The target is a bacterial type II toxin-antitoxin system toxin of the RelE/ParE family: MTYQIEYTESAIDDIAYFKKYERVLIVTAIEEQLTYEPIREVRNRKPMGANALARWEVRVGKYRIFYDVEVLDRVVLIKAVGWKAHNTLYIRGKEYPL

The starting design is a minibinder of 88 residues: METEERRRARAKRDLANAILRDGAKLAREGLDLELEEAGINFANDGDEASGEILYRYFYRNYEAARILTKEEVLELIKRNMALFFGRR

Predicted complex (target, then binder):
């Protein structure tokens, strides 16, 4: 039961803000962790509340990846990518209020 | 009933995603040297030459690529593959 990972243009732009080694790390983690059971709640993967960037979040070290899941079509849609520092989320270097 | 504009937009999105996934996989697997031996090197000013090689041997036969112009496919290759092999 594998899922196809798709990235929005906005998410690609978010990823492009990082350095090359970070881009490889982030995309590798997305492909490895979300291809299988993206909607299973585990320690580093939680559903988001209403009015969030996406319905799901996965944590990879300091990085935060926000995604939706279309279960019937077996698609994971990456909506945003940022990082956390001092309990604050940043996307493309700008603070994003939660 | 899909318009030509919507069909082309979907093709661009699908191809961009395929190229991005390929680039990340190749970088993760450490195949940079093999790409350079094939003449693929996005770190140089020859991004167009690298795009042409990838287009010729890998992407022109994709269903989505056949809907687009060659120039559009080369731009997608340049934009999305270079994230993992270019200087930026």
């Amino acid at each position: 039961m594998t899922y196809q990972i798709e990235y929005t243009e906005s998410a690609i732009d978010d990823i492009a803000y990082f350095k090359k080694y970070e881009r490889v790390l982030i995309v590798t983690a997305i492909e490895e962790q979300l291809t299988y059971e993206p909607i299973r709640e585990v320690r580093n993967r939680k559903p988001m509340g209403a009015n969030a960037l996406a319905r799901w979040e996965v944590r990879v070290g300091k990085y935060r990846i926000f995604y939706d899941v279309e279960v019937l079509d077996r698609v994971v849609l990456i909506k945003a990518v940022g990082w956390k520092a001092h309990n604050t989320l940043y996307i493309r270097g700008k603070e994003y209020p939660l | 009933m899909e318009t030509e504009e919507r069909r082309r937009a979907r093709a661009k999105r699908d191809l961009a995603n395929a190229i991005l996934r390929d680039g990340a996989k190749l970088a993760r697997e450490g195949l940079d040297l093999e790409l350079e031996e094939a003449g693929i090197n996005f770190a140089n000013d020859g991004d167009e030459a690298s795009g042409e090689i990838l287009y010729r041997y890998f992407y022109r036969n994709y269903e989505a690529a056949r809907i687009l112009t060659k120039e559009e496919v080369l731009e997608l290759i340049k934009r999305n593959m270079a994230l993992f092999f270019g200087r930026r």

The site joins a target strand, carrying I5, E6 and Y7, to a helical surface where hydrophobic I12, A16, V24 and V27 lie among polar R23, T28 and E31. The binder's helix 1 spans both parts, while its helix 5 and final loop meet the region around target R23. All structures and binding outcomes here are computed, and none has been measured.

## Mutant 1: A27I/F84L

Variant A27I/F84L is predicted to be affinity-lowering relative to the start, which remains the running best. Binder A27 in helix 1 rests on target V24, and binder F84 in helix 5 covers target R23, V24 and V27. The mutant cannot be placed reliably, and the two edits' effects cannot be separated.

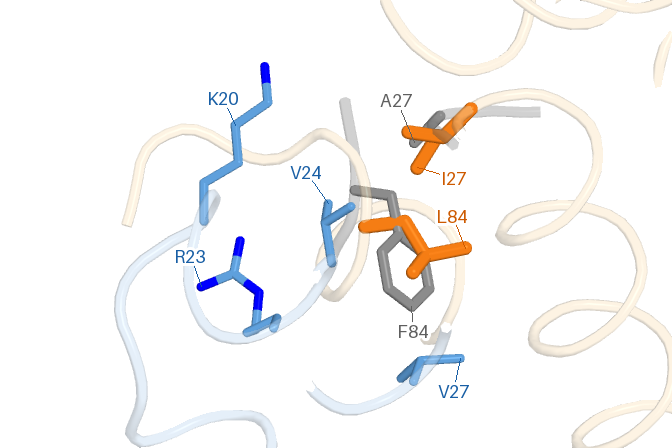
A27I/F84L near target K20, R23, V24 and V27, with old side chains gray, new ones orange and target residues blue. The close-ups each come from a single predicted structure, whose polar contacts are dashed; a bond that most other predictions lack is treated as absent in the text.

## Mutant 2: L20S

With L20S installed, the design is predicted to be an inferior binder. Binder L20 in helix 1 nestles against target Y7, I12 and V27. No dependable pose emerges for serine, which is probably too small and polar for this hydrophobic patch.

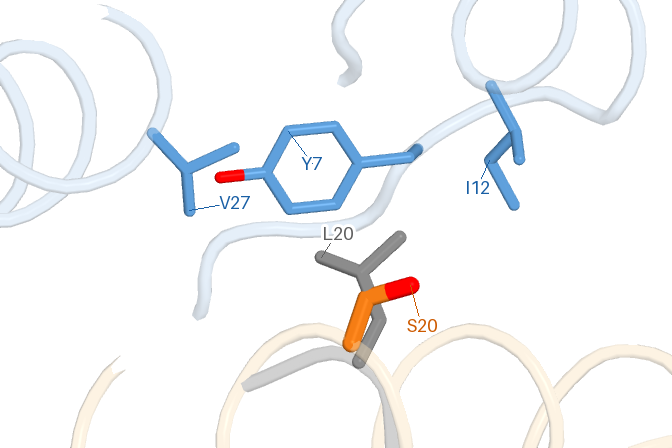
L20S laid onto the earlier design's pose, beside target Y7, I12 and V27.

## Mutant 3: D14P/R88Q

The binder with D14P/R88Q is expected to bind more avidly than the running best. In the final loop, Q88 hydrogen-bonds to target R23, as the backbone of R88 did. Position 14 in helix 1 has no consistent contact before or after. The backbone of binder G86 gains a hydrogen bond to target K20, while binder L20 loses target V27 and binder R21 loses its bond to the target I5 backbone. Neither edit can be credited alone, and both are carried forward.

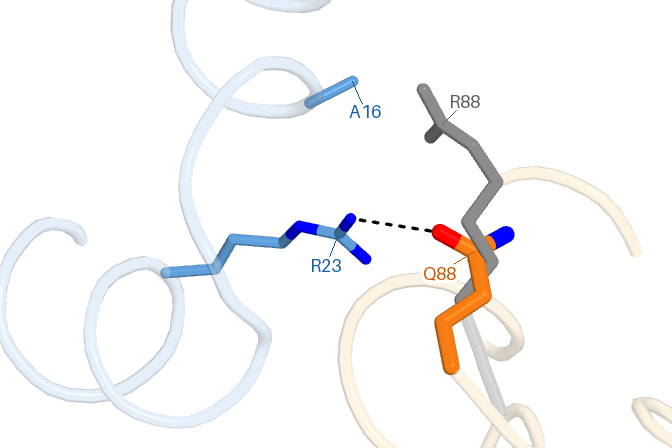
R88Q beside target A16 and R23.

## Mutant 4: R28Y

The R28Y variant is predicted to perform far worse than the running best. Binder R28 in helix 1 lies against target T28 and forms a salt bridge with target E32. Tyrosine cannot supply that charge, which may matter, although the mutant's placement is uncertain.

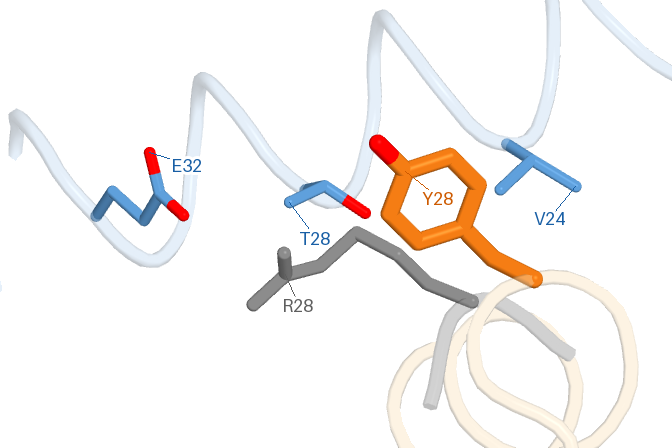
R28Y near target V24, T28 and E32.

## Mutant 5: N17G

Carrying N17G, the binder is greatly improved in predicted binding. Binder N17 in helix 1 touches target E6 and hydrogen-bonds to the backbone of target I5 and Y7, two residues that glycine only grazes. However, binder P14 now reaches target E6, and binder R79 in helix 5 reaches target I12. Removing the side chain may let the helix settle against the strand, outweighing the lost bonds. N17G is carried forward.

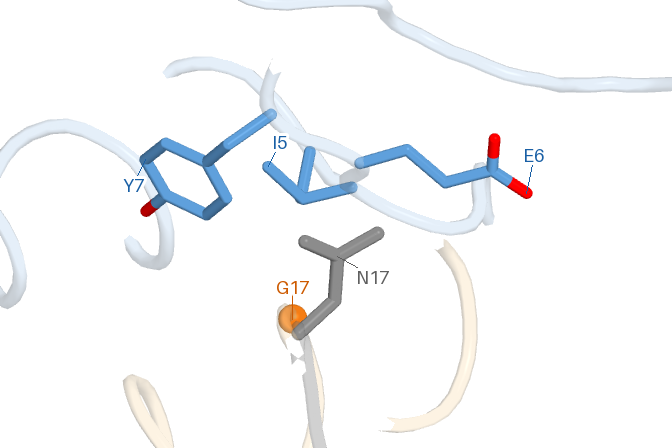
N17G facing target I5, E6 and Y7.

## Mutant 6: R13Y

R13Y is expected to weaken binding. Binder R13 in helix 1 lies against target E6 and L77, whereas tyrosine meets target E6 and Y7. Binder P14 and R79 also lose their newly gained contacts, suggesting that the ring disturbs how the binder sits.

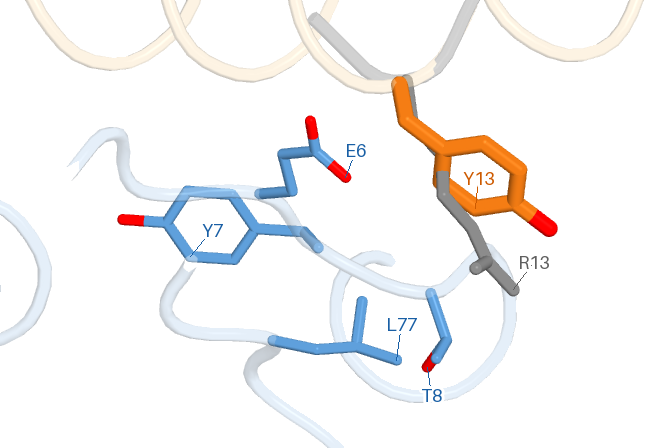
R13Y among target E6, Y7, T8 and L77.

## Mutant 7: R13W/L83Q

Variant R13W/L83Q is modelled as strongly affinity-lowering. Besides replacing R13, it removes helix 5's L83, which rests on target A16 and R23 and hydrogen-bonds to the latter through its backbone. A bulky ring at 13 or a polar group at 83 could be responsible, but there is no trustworthy pose to inspect.

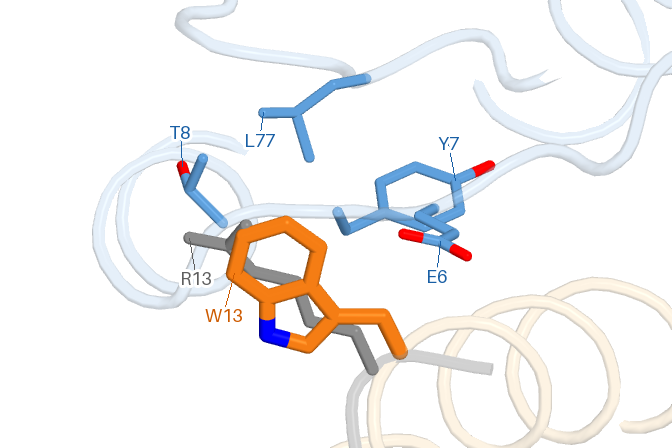
R13W near target E6, Y7, T8 and L77.

## Mutant 8: P14D/L83I

With P14D/L83I installed, the design is predicted to be a much poorer binder. Where proline touched target E6, aspartate brings a like charge close and probably repels it. Binder I83 keeps target R23 but loses A16. Binder R13 gains a salt bridge to target E6 while leaving L77, and binder R79 leaves target I12. Either edit could contribute.

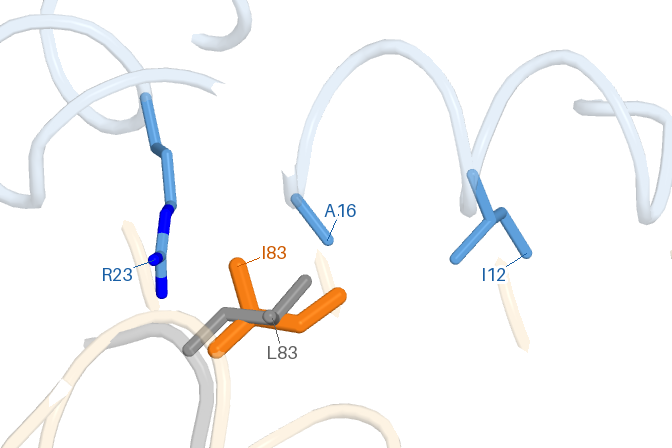
L83I beside target I12, A16 and R23.

## Mutant 9: L20M/L83F

The binder with L20M/L83F is expected to bind less avidly than the running best. Methionine keeps target Y7 but loses I12. Phenylalanine keeps target R23 and trades A16 for I12 and I15, while binder R79 loses target I12. The ring's new contacts apparently do not offset what the pair gives up.

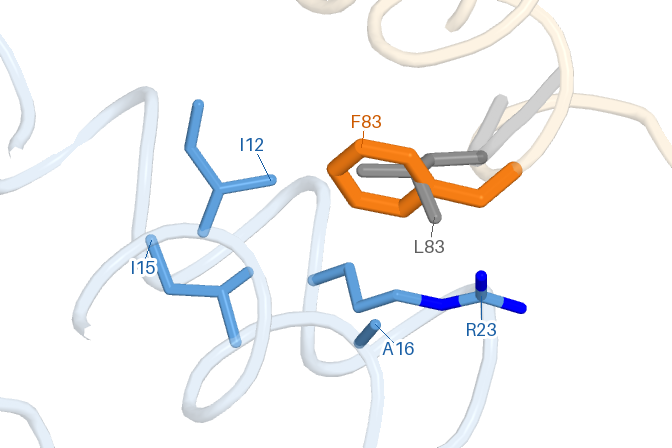
L83F among target I12, I15, A16 and R23.

## Mutant 10: G17Y

The G17Y variant is computed to perform far worse than the running best. Binder G17 only brushes target I5 and Y7, but light contact need not mean spare room. Tyrosine yields no reliable pose, plausibly because its ring cannot fit between helix and strand.

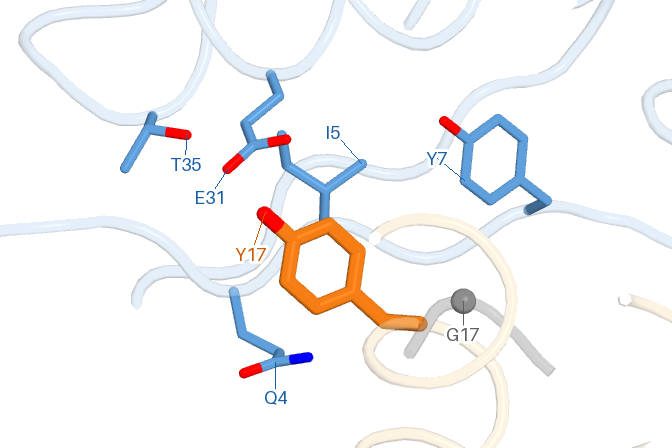
G17Y near target Q4, I5, Y7, E31 and T35.

## Mutant 11: R13Y/R21Y

Carrying R13Y/R21Y, the binder is severely impaired in predicted binding. These helix 1 positions still touch target E6 and E31, respectively, but no longer offer them positive charge. Binder Y13 lacks the contact with target L77, and binder R79 loses target I12 and a salt bridge to E9, although binder R28 gains target V24. Since R13Y alone costs less, R21Y probably adds to the loss.

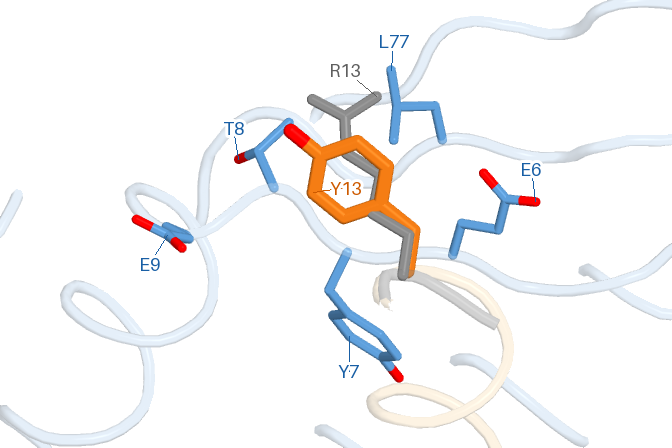
R13Y beside target E6, Y7, T8, E9 and L77.

## Mutant 12: L83Y/F84V

L83Y/F84V is expected to weaken binding sharply. Binder Y83 keeps its backbone bond to target R23 but lies against target I12 and A16. Binder F84 covered target R23, V24 and V27 and made a backbone hydrogen bond to K20; valine merely skims target K20 and V24. Binder R13 gains target Y7, while binder R79 loses target I12 and a salt bridge to D13. Lost hydrophobic coverage is a plausible cause, though neither edit is isolated.

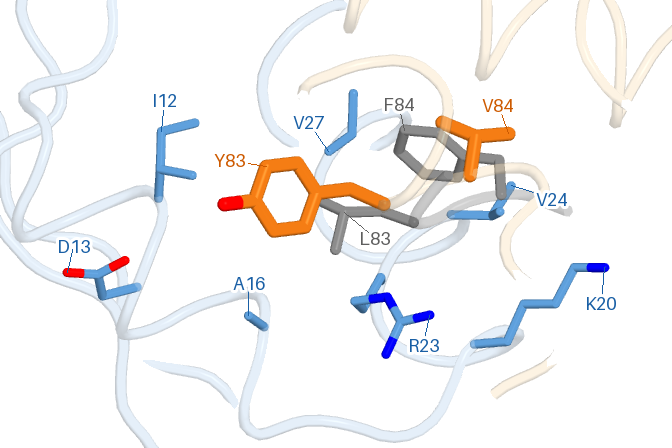
L83Y/F84V facing target I12, A16, K20, R23, V24 and V27.

## Mutant 13: R21L

Variant R21L is predicted to be strongly affinity-lowering. Binder R21 lies along target E31, and a shorter, uncharged side chain probably suits that acidic neighbor poorly. The mutant's pose is too uncertain to confirm this.

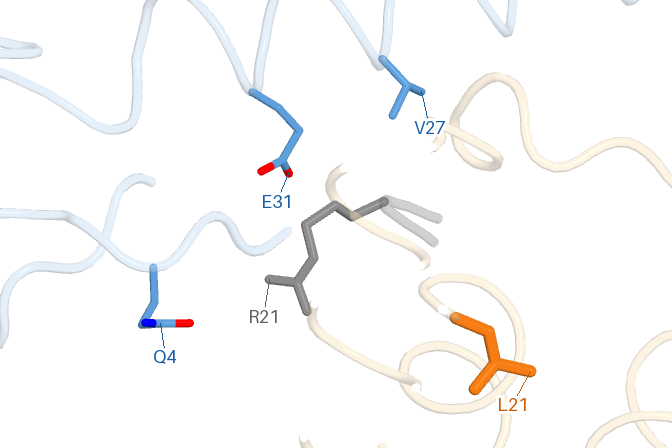
R21L laid onto the earlier design's pose, near target Q4, V27 and E31.

## Mutant 14: G17L

With G17L installed, the design is modelled as a far inferior binder. Like tyrosine, leucine gives no dependable pose when it replaces the glycine beside target I5 and Y7. Glycine also outranks asparagine, so lack of space is the simplest inference.

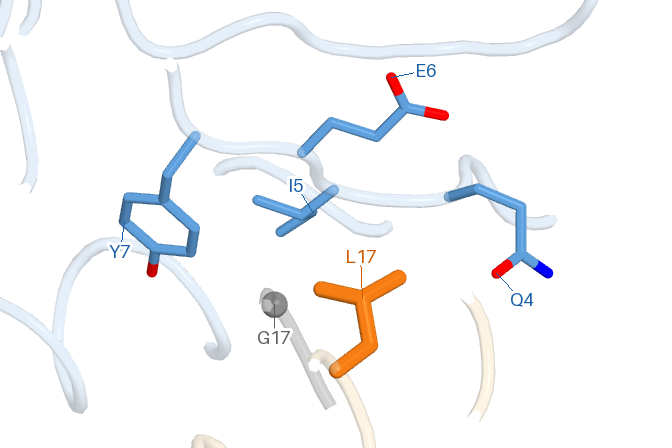
G17L facing target Q4, I5, E6 and Y7.

## Mutant 15: R28V

The binder with R28V is expected to bind far less avidly than the running best. Binder R28 rests on target T28, while valine's placement is unresolved. With tyrosine also disfavored, this position seems to suit a long, flexible, charged side chain.

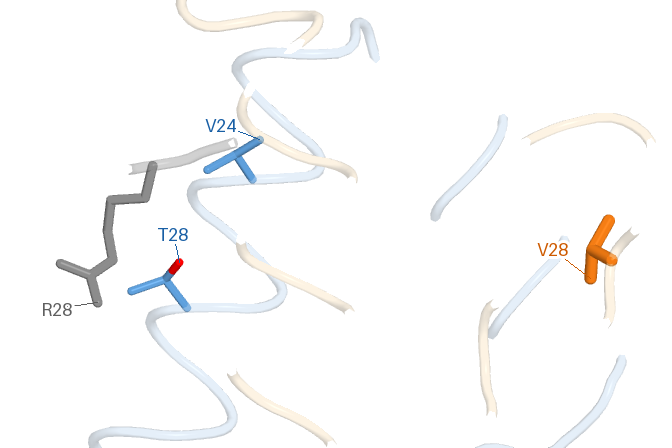
R28V laid onto the earlier design's pose, beside target V24 and T28.

## Mutant 16: R21E

The R21E variant is predicted to perform far worse than the running best. Glutamate still touches target E31, but now two negative charges meet. The binder shifts, and its R79 loses target I12. Together with the leucine and tyrosine mutants, this suggests that position 21 needs positive charge as well as contact.

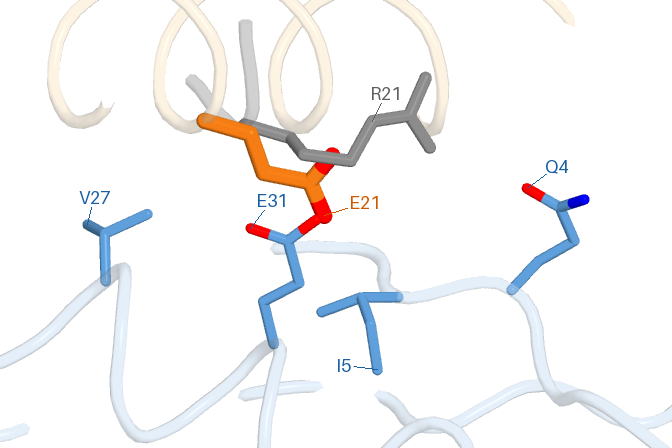
R21E near target Q4, I5, V27 and E31.

## Mutant 17: L20I

Carrying L20I, the binder is greatly improved in computed binding. Isoleucine keeps target Y7 and I12 and recovers V27. Binder L83 gains target I12, while binder R79 loses that contact and its salt bridge to target D13. Leucine and isoleucine are the same size, so branching nearer the backbone probably fits this patch better. L20I is carried forward.

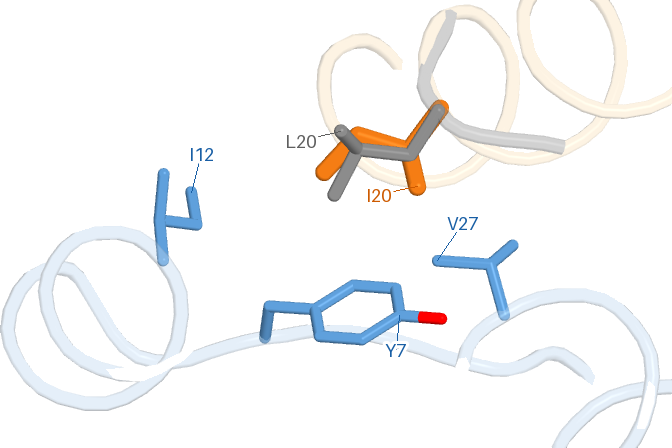
L20I against target Y7, I12 and V27.

## Mutant 18: I20W

I20W is expected to weaken binding greatly. Tryptophan retains target Y7, I12 and V27 and adds I15, but binder L83 loses target I12. The contacts do not readily explain so large a drop, though the ring may crowd the patch.

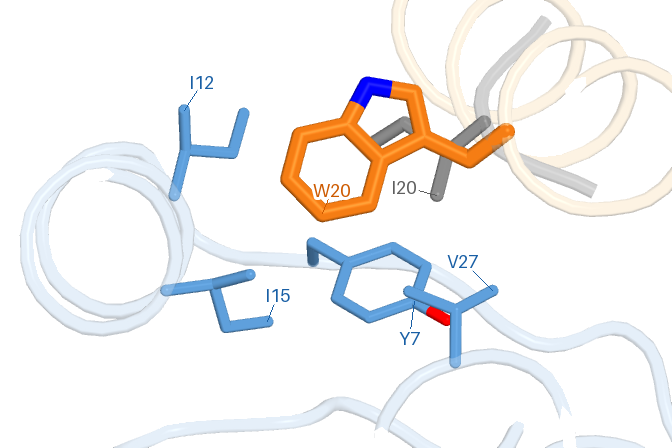
I20W among target Y7, I12, I15 and V27.

## Mutant 19: R13H

Variant R13H is computed to be strongly affinity-lowering. Binder R13 spans target E6, Y7 and L77, of which histidine reaches only E6. Binder L83 loses target I12, although the backbone of binder F84 gains a hydrogen bond to target K20. Like the other rings tried here, histidine probably lacks arginine's flexible reach and steady charge.

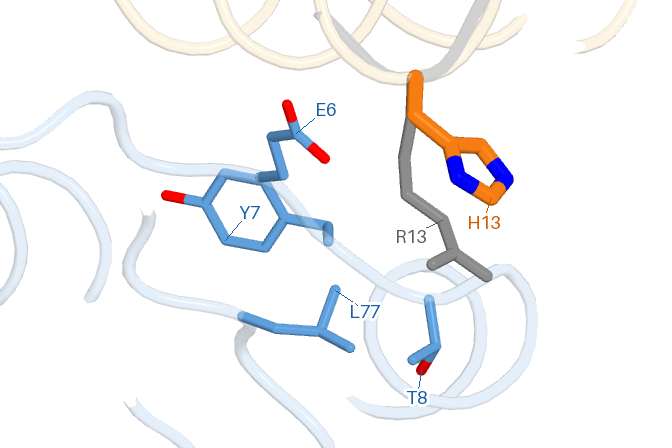
R13H beside target E6, Y7, T8 and L77.

## The final design

The overall best is mutant 17, which carries D14P/N17G/L20I/R88Q and is predicted to bind far better than the start, with a confidently modelled interface.

Its sequence is: METEERRRARAKRPLAGAIIRDGAKLAREGLDLELEEAGINFANDGDEASGEILYRYFYRNYEAARILTKEEVLELIKRNMALFFGRQ

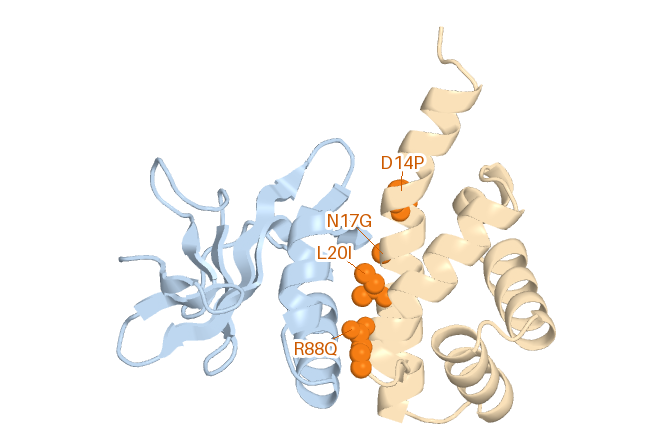
The final complex, with the target pale blue, the binder pale orange and side chains that differ from the start as orange spheres.

## What this target wants

Along binder helix 1, the predictions favor glycine at 17 beside the target strand and isoleucine at 20 against target Y7, I12 and V27. Around these, they favor arginine at 13 over target E6, Y7 and L77, at 21 beside target E31, and at 28 hydrogen-bonded to target T28.

On helix 5, they favor leucine at 83 and phenylalanine at 84, together covering target I12, A16, R23, V24 and V27, although these positions change only in paired edits. The same caution applies to binder P14, against target E6, and binder Q88, whose backbone joins that of G86 in bonding to target K20. Binder A24 on target V27 and binder R79, salt-bridged to target E9, complete the interface but are never varied.

The predictions argue against bulk at binder position 17, a small polar or oversized residue at 20, rings at 13, and loss of arginine at 21 or 28. Above all, they favor side chains that match the available space and keep negative charge away from the target's glutamates.